The target is the regulatory chain of an archaeal aspartate carbamoyltransferase.

Target sequence: MQKQNVKIQSIRNGIVIDHITAGRAINVLRILGVDQNFPDTITLAMNVPSNVMGKKDIVKVENRDLDKKEIDQIAIIAPDATINRISQSKVISKEKVVLPDVIVGVVSCPNPKCVTNDPKEKIKSTFTVRSKKPLVLRCRYCERDVS

Starting minibinder sequence: MMSERERLRRLKEIFKEVVKFAKEIAKENGINDFQIEIEFKPGPDSNNNRKVEVKIYDYDDGRYYTFYIEVVFGKIIIIII

Co-folded model of the target and the binder:
């Protein structure tokens, strides 16, 4: 292994998802649906020092953005995450994820008998956030807590 | 032809193998406290190969170690430069 000075490569256009809970970078990447055929640069940084979190993960994806559903999914997995949007090598927006009080159509109820899991019913899953740390959701149809 | 679900599973497997190799390299070199950066280069190419650059940043000596991995039809070939 050859020792070298660190040279940090910035992205030109895309997203940098910062302040991901350490160990969860791959979970965030899965939300994006990015597979081995994604044509542009994907960067995962793990065990990065953080003044606030002690350690964090970071995900950078060139030429990609996020919609509201993806951001809400990230908020569930990495509630402290910050979305940085980059254009022309500059941060053009910075957004801290917000876990809404009610989550509709973002995650499935783990009860296979929930009415929202019946394809005939066409009813979106609905959860209330009972606690953020630890994360506890309650299904509005089953009235059961999920963690 | 691989489904989207299968492609996502394979990316997760590749990621896990790269992390394993990086940790083994760190252990072999006495690096105890480190950050790992994994960069999937633009691709895949026309042969369905993809280059991955791995950096290990050693917090104890303030230096990093860089090596390349190439994914070839679901096999990982490690190239250290």
């Amino acid at each position: 292994m050859q020792k070298q000075n660190v040279k940090i490569q910035s992205i030109r256009n895309g997203i940098v998802i910062d302040h991901i809970t350490a160990g969860r970078a791959i979970n965030v990447l899965r939300i994006l649906g990015v597979d081995q055929n994604f044509p542009d640069t994907i960067t995962l940084a793990m065990n990065v020092p953080s003044n606030v979190m002690g350690k964090k993960d970071i995900v950078k994806v060139e030429n990609r953005d996020l919609d509201k559903k993806e951001i809400d999914q990230i908020a569930i997995i990495a509630p402290d995450a910050t979305i940085n949007r980059i254009s022309q090598s500059k941060v053009i927006s910075k957004e801290k994820v917000v876990l809404p009080d009610v989550i509709v159509g973002v995650v499935s109820c783990p009860n296979p008998k929930c009415v929202t899991n019946d394809p005939k019913e066409k009813i979106k899953s609905t959860f209330t956030v009972r606690s953020k740390k630890p994360l506890v959701l309650r299904c509005r149809y089953c009235e059961r807590d999920v963690s | 032809m691989m489904s989207e679900r299968e492609r996502l599973r394979r990316l997760k497997e590749i990621f896990k193998e790269v992390v394993k190799f990086a940790k083994e390299i760190a252990k072999e070199n006495g690096i105890n406290d480190f950050q790992i950066e994994i960069e999937f280069k633009p691709g895949p190419d026309s042969n369905n190969n993809r280059k991955v650059e791995v950096k290990i940043y050693d917090y104890d000596d303030g230096r990093y170690y860089t090596f390349y991995i190439e994914v070839v039809f679901g096999k990982i070939i490690i190239i250290i430069i």

Every structure and outcome described here was computed, and none rests on a binding measurement.

## Design 1: R to F at position 7

With the starting binder as the incumbent, replacing R with F at position 7 lowered predicted affinity. R7, in a loop ahead of the binder's first helix, had packed against the target's D35 and formed a salt bridge with it. Phenylalanine has no charge to offer an aspartate, and it only grazed target V34, D35 and Q36. Binder L8, R10 and L11 also lost packing on this stretch of the target, so the cost may have come from a general loosening there as much as from the missing salt bridge.

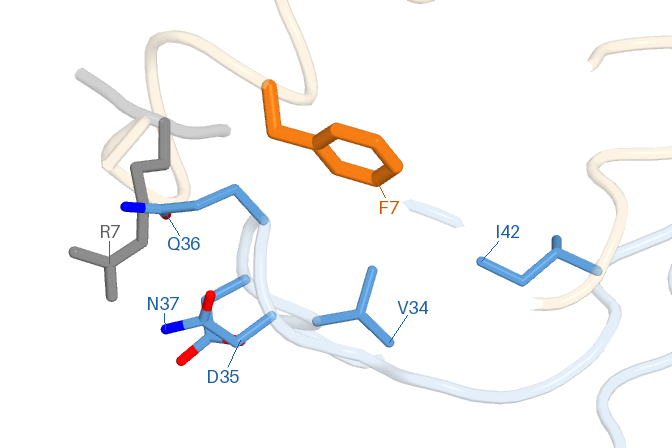
R to F at position 7 beside target V34, D35 and Q36, with the old side chain in gray, the new one in orange and target residues in blue. These views use one predicted model apiece and draw its polar contacts as dashes; some don't hold up in repeat predictions, and the text doesn't count them.

## Design 2: R to Y at position 50

For the variant with R to Y at position 50, the modelled interface bound worse. From the binder's second strand, R50 had hydrogen-bonded to the backbone of target Q36, F38 and D40. Tyrosine kept only the Q36 bond and packed against F38. The binder shifted, gaining some packing along its helix but losing the R7 salt bridge to target D35. Arginine can donate hydrogen bonds in several directions, which probably suited this loop better than a single hydroxyl did.

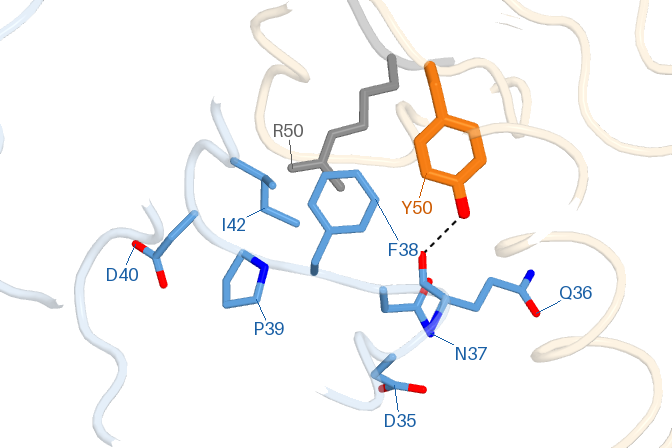
R to Y at position 50, with target Q36, F38 and D40.

## Design 3: N to A at position 48

With N to A at position 48, the binder was predicted to bind about as strongly as the incumbent. This loop residue had only brushed target N37, and alanine made no lasting contact. The binder nevertheless shifted: its R9 gained a backbone hydrogen bond to target Q36, and its L8 packed on Q36 and N37. The R7 salt bridge disappeared here too, suggesting that it was dispensable when other contacts took over. The replacement was not kept.

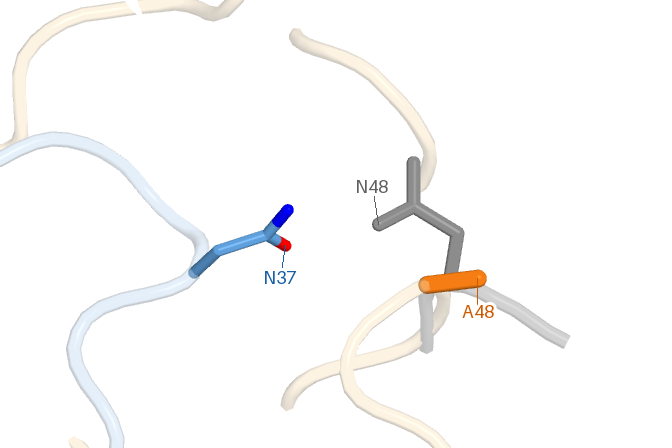
N to A at position 48, near target N37.

## Design 4: R to K at position 10

Replacing R with K at position 10 probably made no difference to binding, according to the prediction. R10, in the loop leading into the binder's helix, had packed on target Q36. Lysine preserved the positive charge but made only glancing contact, so close packing here seemed to matter little.

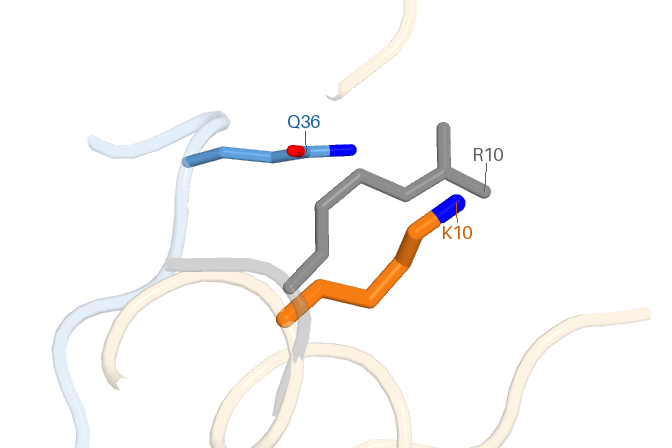
R to K at position 10, beside target Q36.

## Design 5: I to V at position 38

Following I to V at position 38, predicted affinity stayed at the incumbent's level. This residue lay in the binder's first strand, which paired with a target strand, and both versions made a backbone hydrogen bond to target L44. Isoleucine and valine are both branched residues comfortable in strands, and the lost carbon was not needed for that bond.

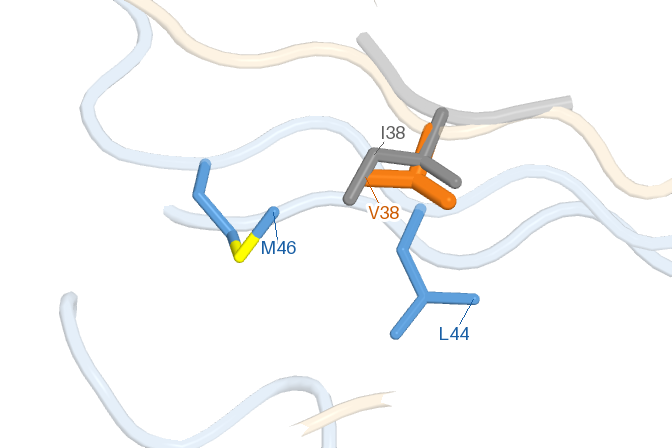
I to V at position 38, with target L44 and M46.

## Design 6: R to D at position 63

Against the incumbent, R to D at position 63 kept predicted affinity at baseline. R63, in the binder's third strand, had sat near the target's K3, placing two positive charges together. Reversing the charge removed that pairing, but aspartate formed no stable contact of its own. The repulsion may have been weak to begin with, so close to the end of the target chain.

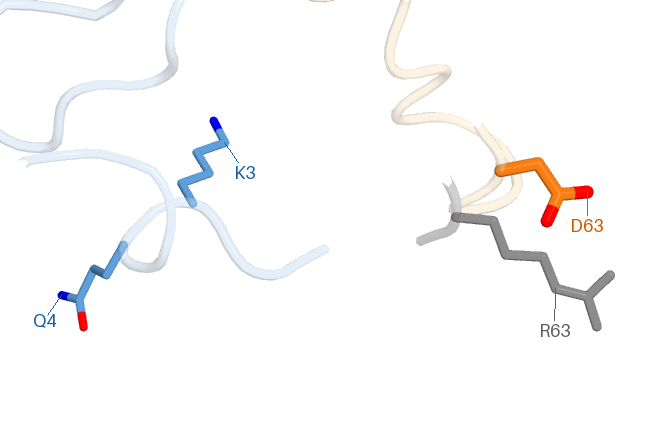
R to D at position 63, near target K3 and Q4.

## Design 7: Y to E at position 59

For the variant with Y to E at position 59, the computed interface bound no differently. From a binder loop, Y59 had packed on target P49 and hydrogen-bonded to the backbone of N47. Glutamate kept the packing and gave up the bond, while binder Q35 began to pack on N47. Either the bond was worth little or the new contacts made up for it.

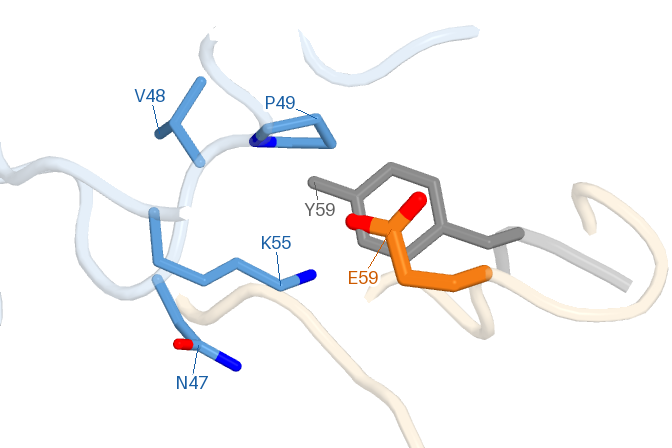
Y to E at position 59, with target N47, V48, P49 and K55.

## Design 8: Y to W at position 65

The next design carried Y to W at position 65 and was expected to bind as strongly as the incumbent. Y65, in the binder's third strand, had packed on target M1 and K3. Despite its larger ring system, tryptophan found no consistent contact. Losing that packing without penalty again suggested that the tip of the target chain contributed little.

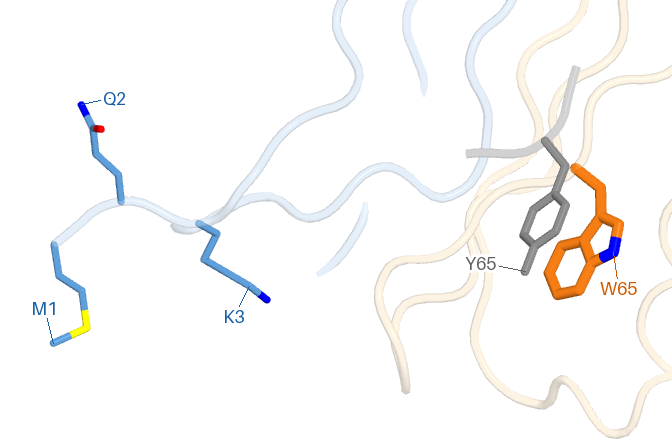
Y to W at position 65, beside target M1, Q2 and K3.

## Design 9: N to I at position 29

N to I at position 29 probably left modelled binding unchanged. Asparagine, late in the binder's helix, had been in only faint contact with target M1. Isoleucine might have paired with that nonpolar side chain, but it did not settle against the target at all.

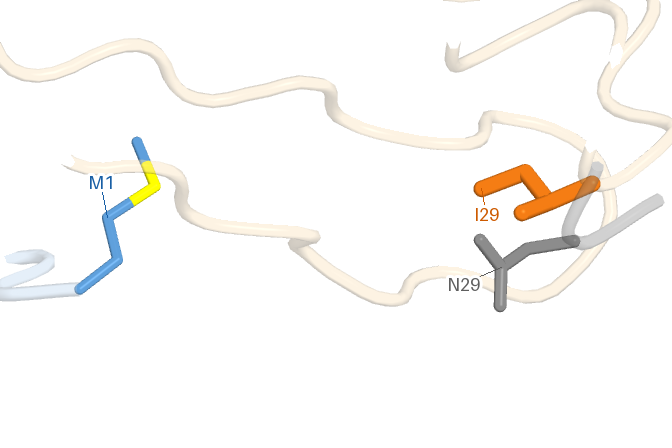
N to I at position 29, near target M1.

## Design 10: I to V at position 31

After I to V at position 31, computed affinity was maintained relative to the incumbent. In the loop between the binder's helix and first strand, neither side chain held a contact with the target. A few distant packing contacts came and went, with no apparent net effect.

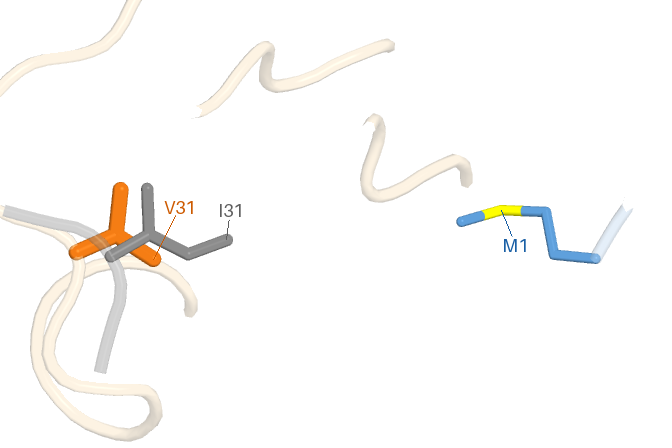
I to V at position 31, with target M1.

## Design 11: E to S at position 4

With the incumbent as the baseline, E to S at position 4 left predicted affinity where it was. E4, in the binder's opening loop, had no regular partner on the target, and serine just skimmed target D35. Removing a negative charge near an aspartate can help, but these two had shown no close clash to relieve.

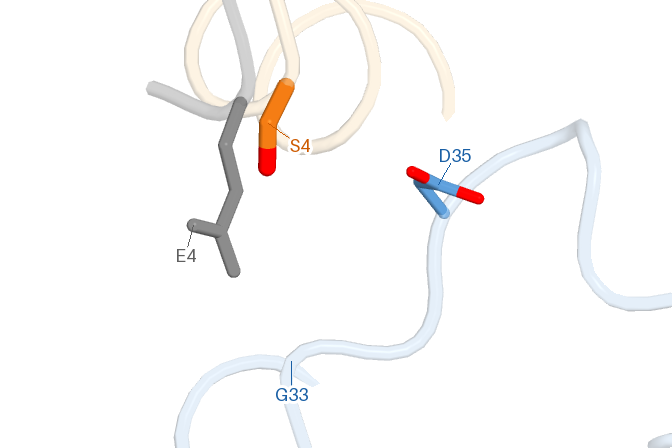
E to S at position 4, near target G33 and D35.

## Design 12: F to M at position 40

For the variant with F to M at position 40, the interface was predicted to bind better. At this position in the binder's first strand, both residues packed on target I42 and made a backbone hydrogen bond with it, so the local contacts alone did not explain the gain.

The differences lay elsewhere. Binder L8 and L11 gained packing on target V34, and K12 on I26, while binder F15 lost its contact with target M46. Methionine is nonpolar like phenylalanine but slimmer and more flexible, and it may have let the neighboring helix settle more comfortably against the target. This design became the incumbent.

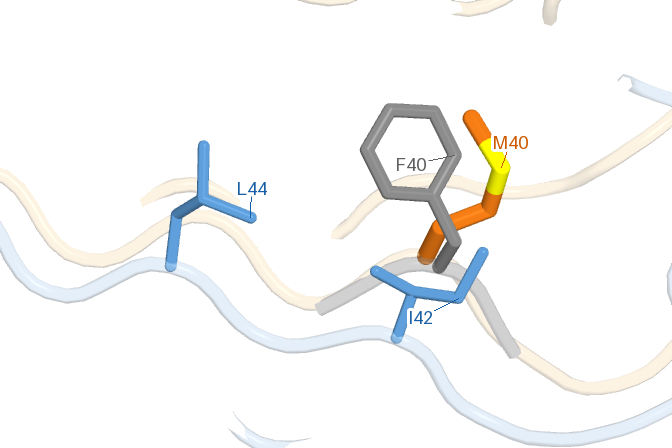
F to M at position 40, with target I42 and L44.

## Design 13: F to R at position 73

Adding F to R at position 73 gave a binder predicted to bind as strongly as the new incumbent. Neither residue engaged the target from this binder loop, and other contacts held steady. Even a switch from aromatic to charged apparently counted for little away from the interface.

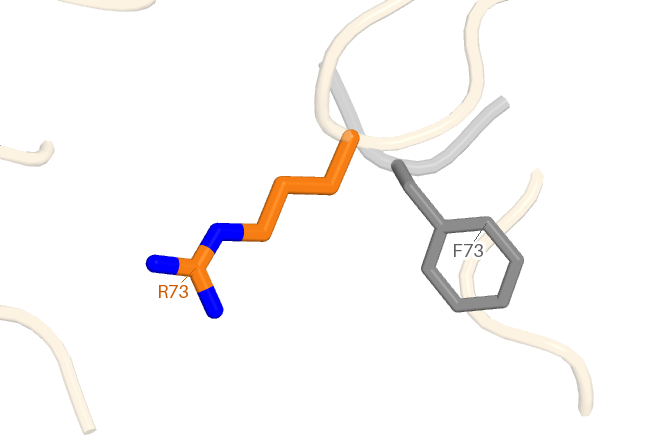
F to R at position 73, with no target residue close enough to draw.

## Design 14: R to K at position 10

R to K at position 10, now alongside M40, probably made no difference to predicted binding. In this incumbent, the loop arginine already made only marginal contact with target Q36, and lysine did the same. The two positive side chains appeared interchangeable in both backgrounds.

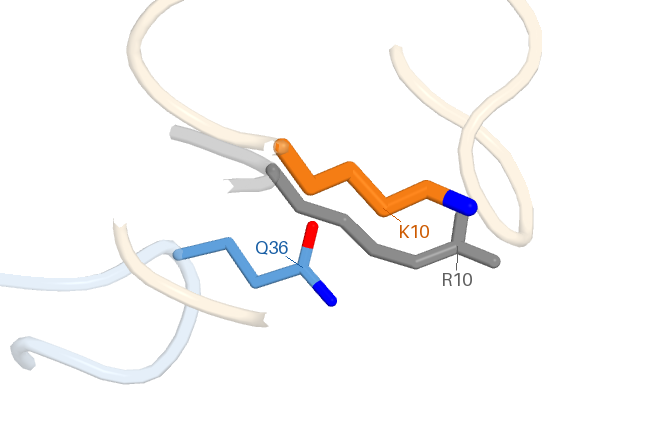
R to K at position 10, next to target Q36.

## Design 15: K to E at position 41

Following K to E at position 41, modelled affinity matched the incumbent's. Although this loop residue directly followed M40 in the binder, neither version kept in contact with the target. The reversed charge had no evident partner to attract or repel.

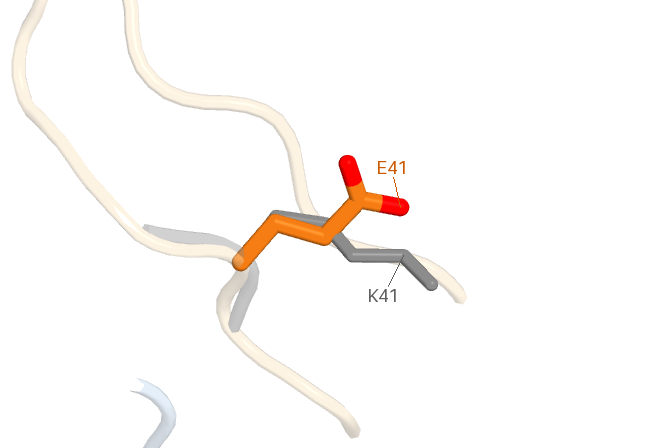
K to E at position 41, with no target residue near enough to be shown.

## Design 16: K to A at position 12

Relative to the incumbent, K to A at position 12 raised predicted affinity. K12, in the binder's helix, had packed on target I26 but also held its positive charge near target R30. Alanine, small, uncharged and well suited to helices, packed on L29 and R30 instead, and the binder's neighboring E13 formed a salt bridge with R30.

There were trade-offs. Binder F15 and K16 lost packing on target I26, L8 lost it on V34, and K16 now lay near R30. Even so, removing a long, positive side chain plausibly let the two helices fit more closely and opened the way for the salt bridge. This design, carrying M40 and A12, became the incumbent.

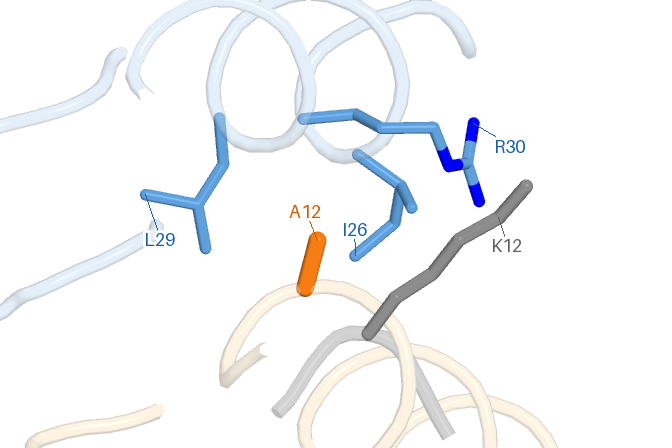
K to A at position 12, with target I26, L29 and R30.

## Design 17: Q to R at position 35

For the variant with Q to R at position 35, the predicted interface bound no differently. Q35, in the binder's first strand, had packed on target V48. Arginine packed on N47 instead, exchanging one contact for another without finding a salt bridge for its charge.

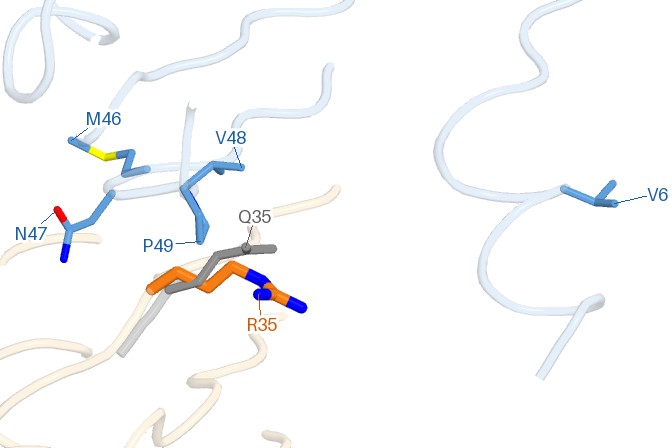
Q to R at position 35, near target N47, V48 and P49.

## Design 18: Q to A at position 35

With Q to A at position 35, the binder was computed to bind about as strongly as the incumbent. Alanine gave up the packing on target V48 and only lightly touched M46, N47 and V48, while binder R50 gained packing on target P39. Since long and short side chains fared alike, this strand position seemed to depend little on its side chain.

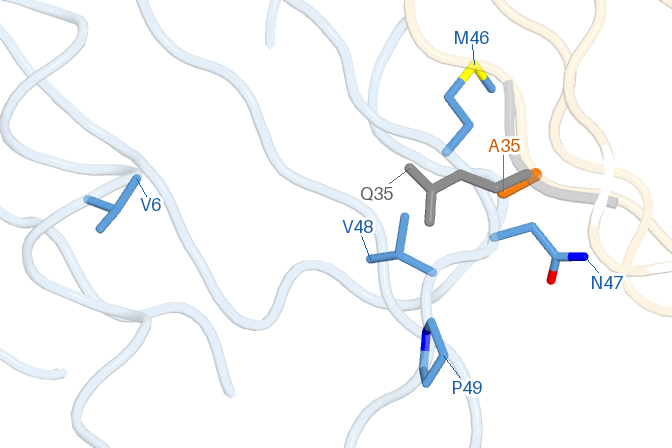
Q to A at position 35, near target M46, N47 and V48.

## Design 19: I to L at position 36

I to L at position 36 probably had no effect on predicted binding. Leucine preserved the backbone hydrogen bond between the binder's first strand and target M46, and it added packing on that methionine. The extra nonpolar contact brought no clear benefit, and the incumbent stayed.

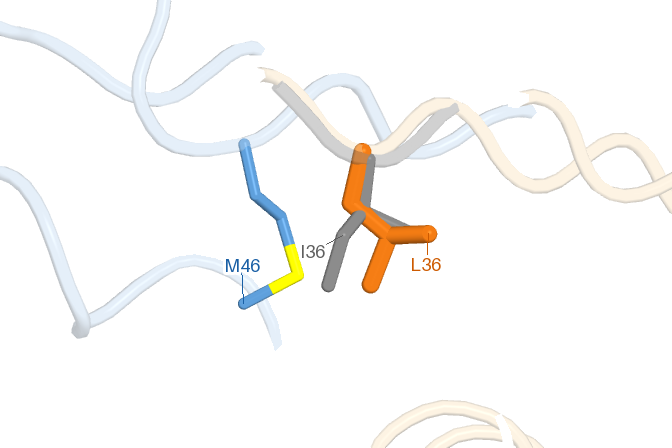
I to L at position 36, beside target M46.

## What the predictions favor

The best design overall carried two replacements, F to M at position 40 and K to A at position 12. It was predicted to bind far better than the starting binder, and its interface was modelled with confidence.

Final sequence: MMSERERLRRLAEIFKEVVKFAKEIAKENGINDFQIEIEMKPGPDSNNNRKVEVKIYDYDDGRYYTFYIEVVFGKIIIIII

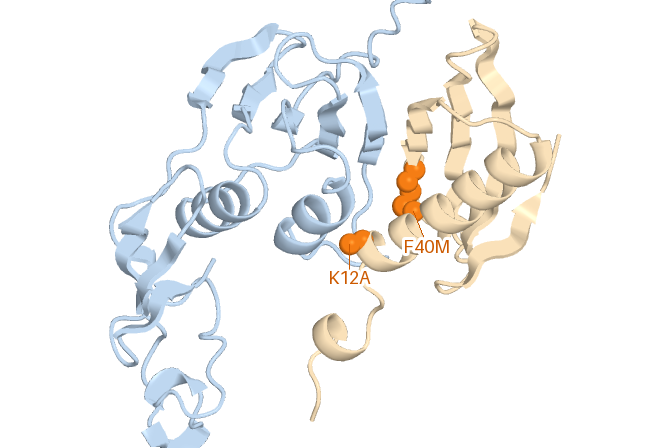
The final complex, with the target in pale blue, the binder in pale orange and the side chains that differ from the start as orange spheres.

The models favored a binder strand paired along the target's own. Binder F34, I36, I38 and M40 made backbone hydrogen bonds to target N47, M46, L44 and I42, and binder G43 extended the pairing to target P39. Similar nonpolar residues were tolerated at positions 36 and 38, and position 35 was permissive. At position 40, flexible methionine was preferred to phenylalanine.

Beside that strand, the binder's helix supplied nonpolar packing: L11 on target V34, D35 and Q36, F15 on L29, I42 and L44, and V19 on M46. Facing target R30, the predictions favored a small, uncharged residue at position 12, with glutamate at 13 to form a salt bridge. Binder D33 made another with target K55. The target's loop around Q36 to D40 suited hydrogen-bonding partners, notably the backbone of binder R9 and the side chain of R50, which finally held the backbone of F38 and D40.

The predictions argued against lysine at position 12, tyrosine in place of R50 and phenylalanine in place of R7, although the R7 salt bridge itself did not persist in the final model. Replacements near the tip of the target chain, or at binder positions without a target contact, brought no predicted gain.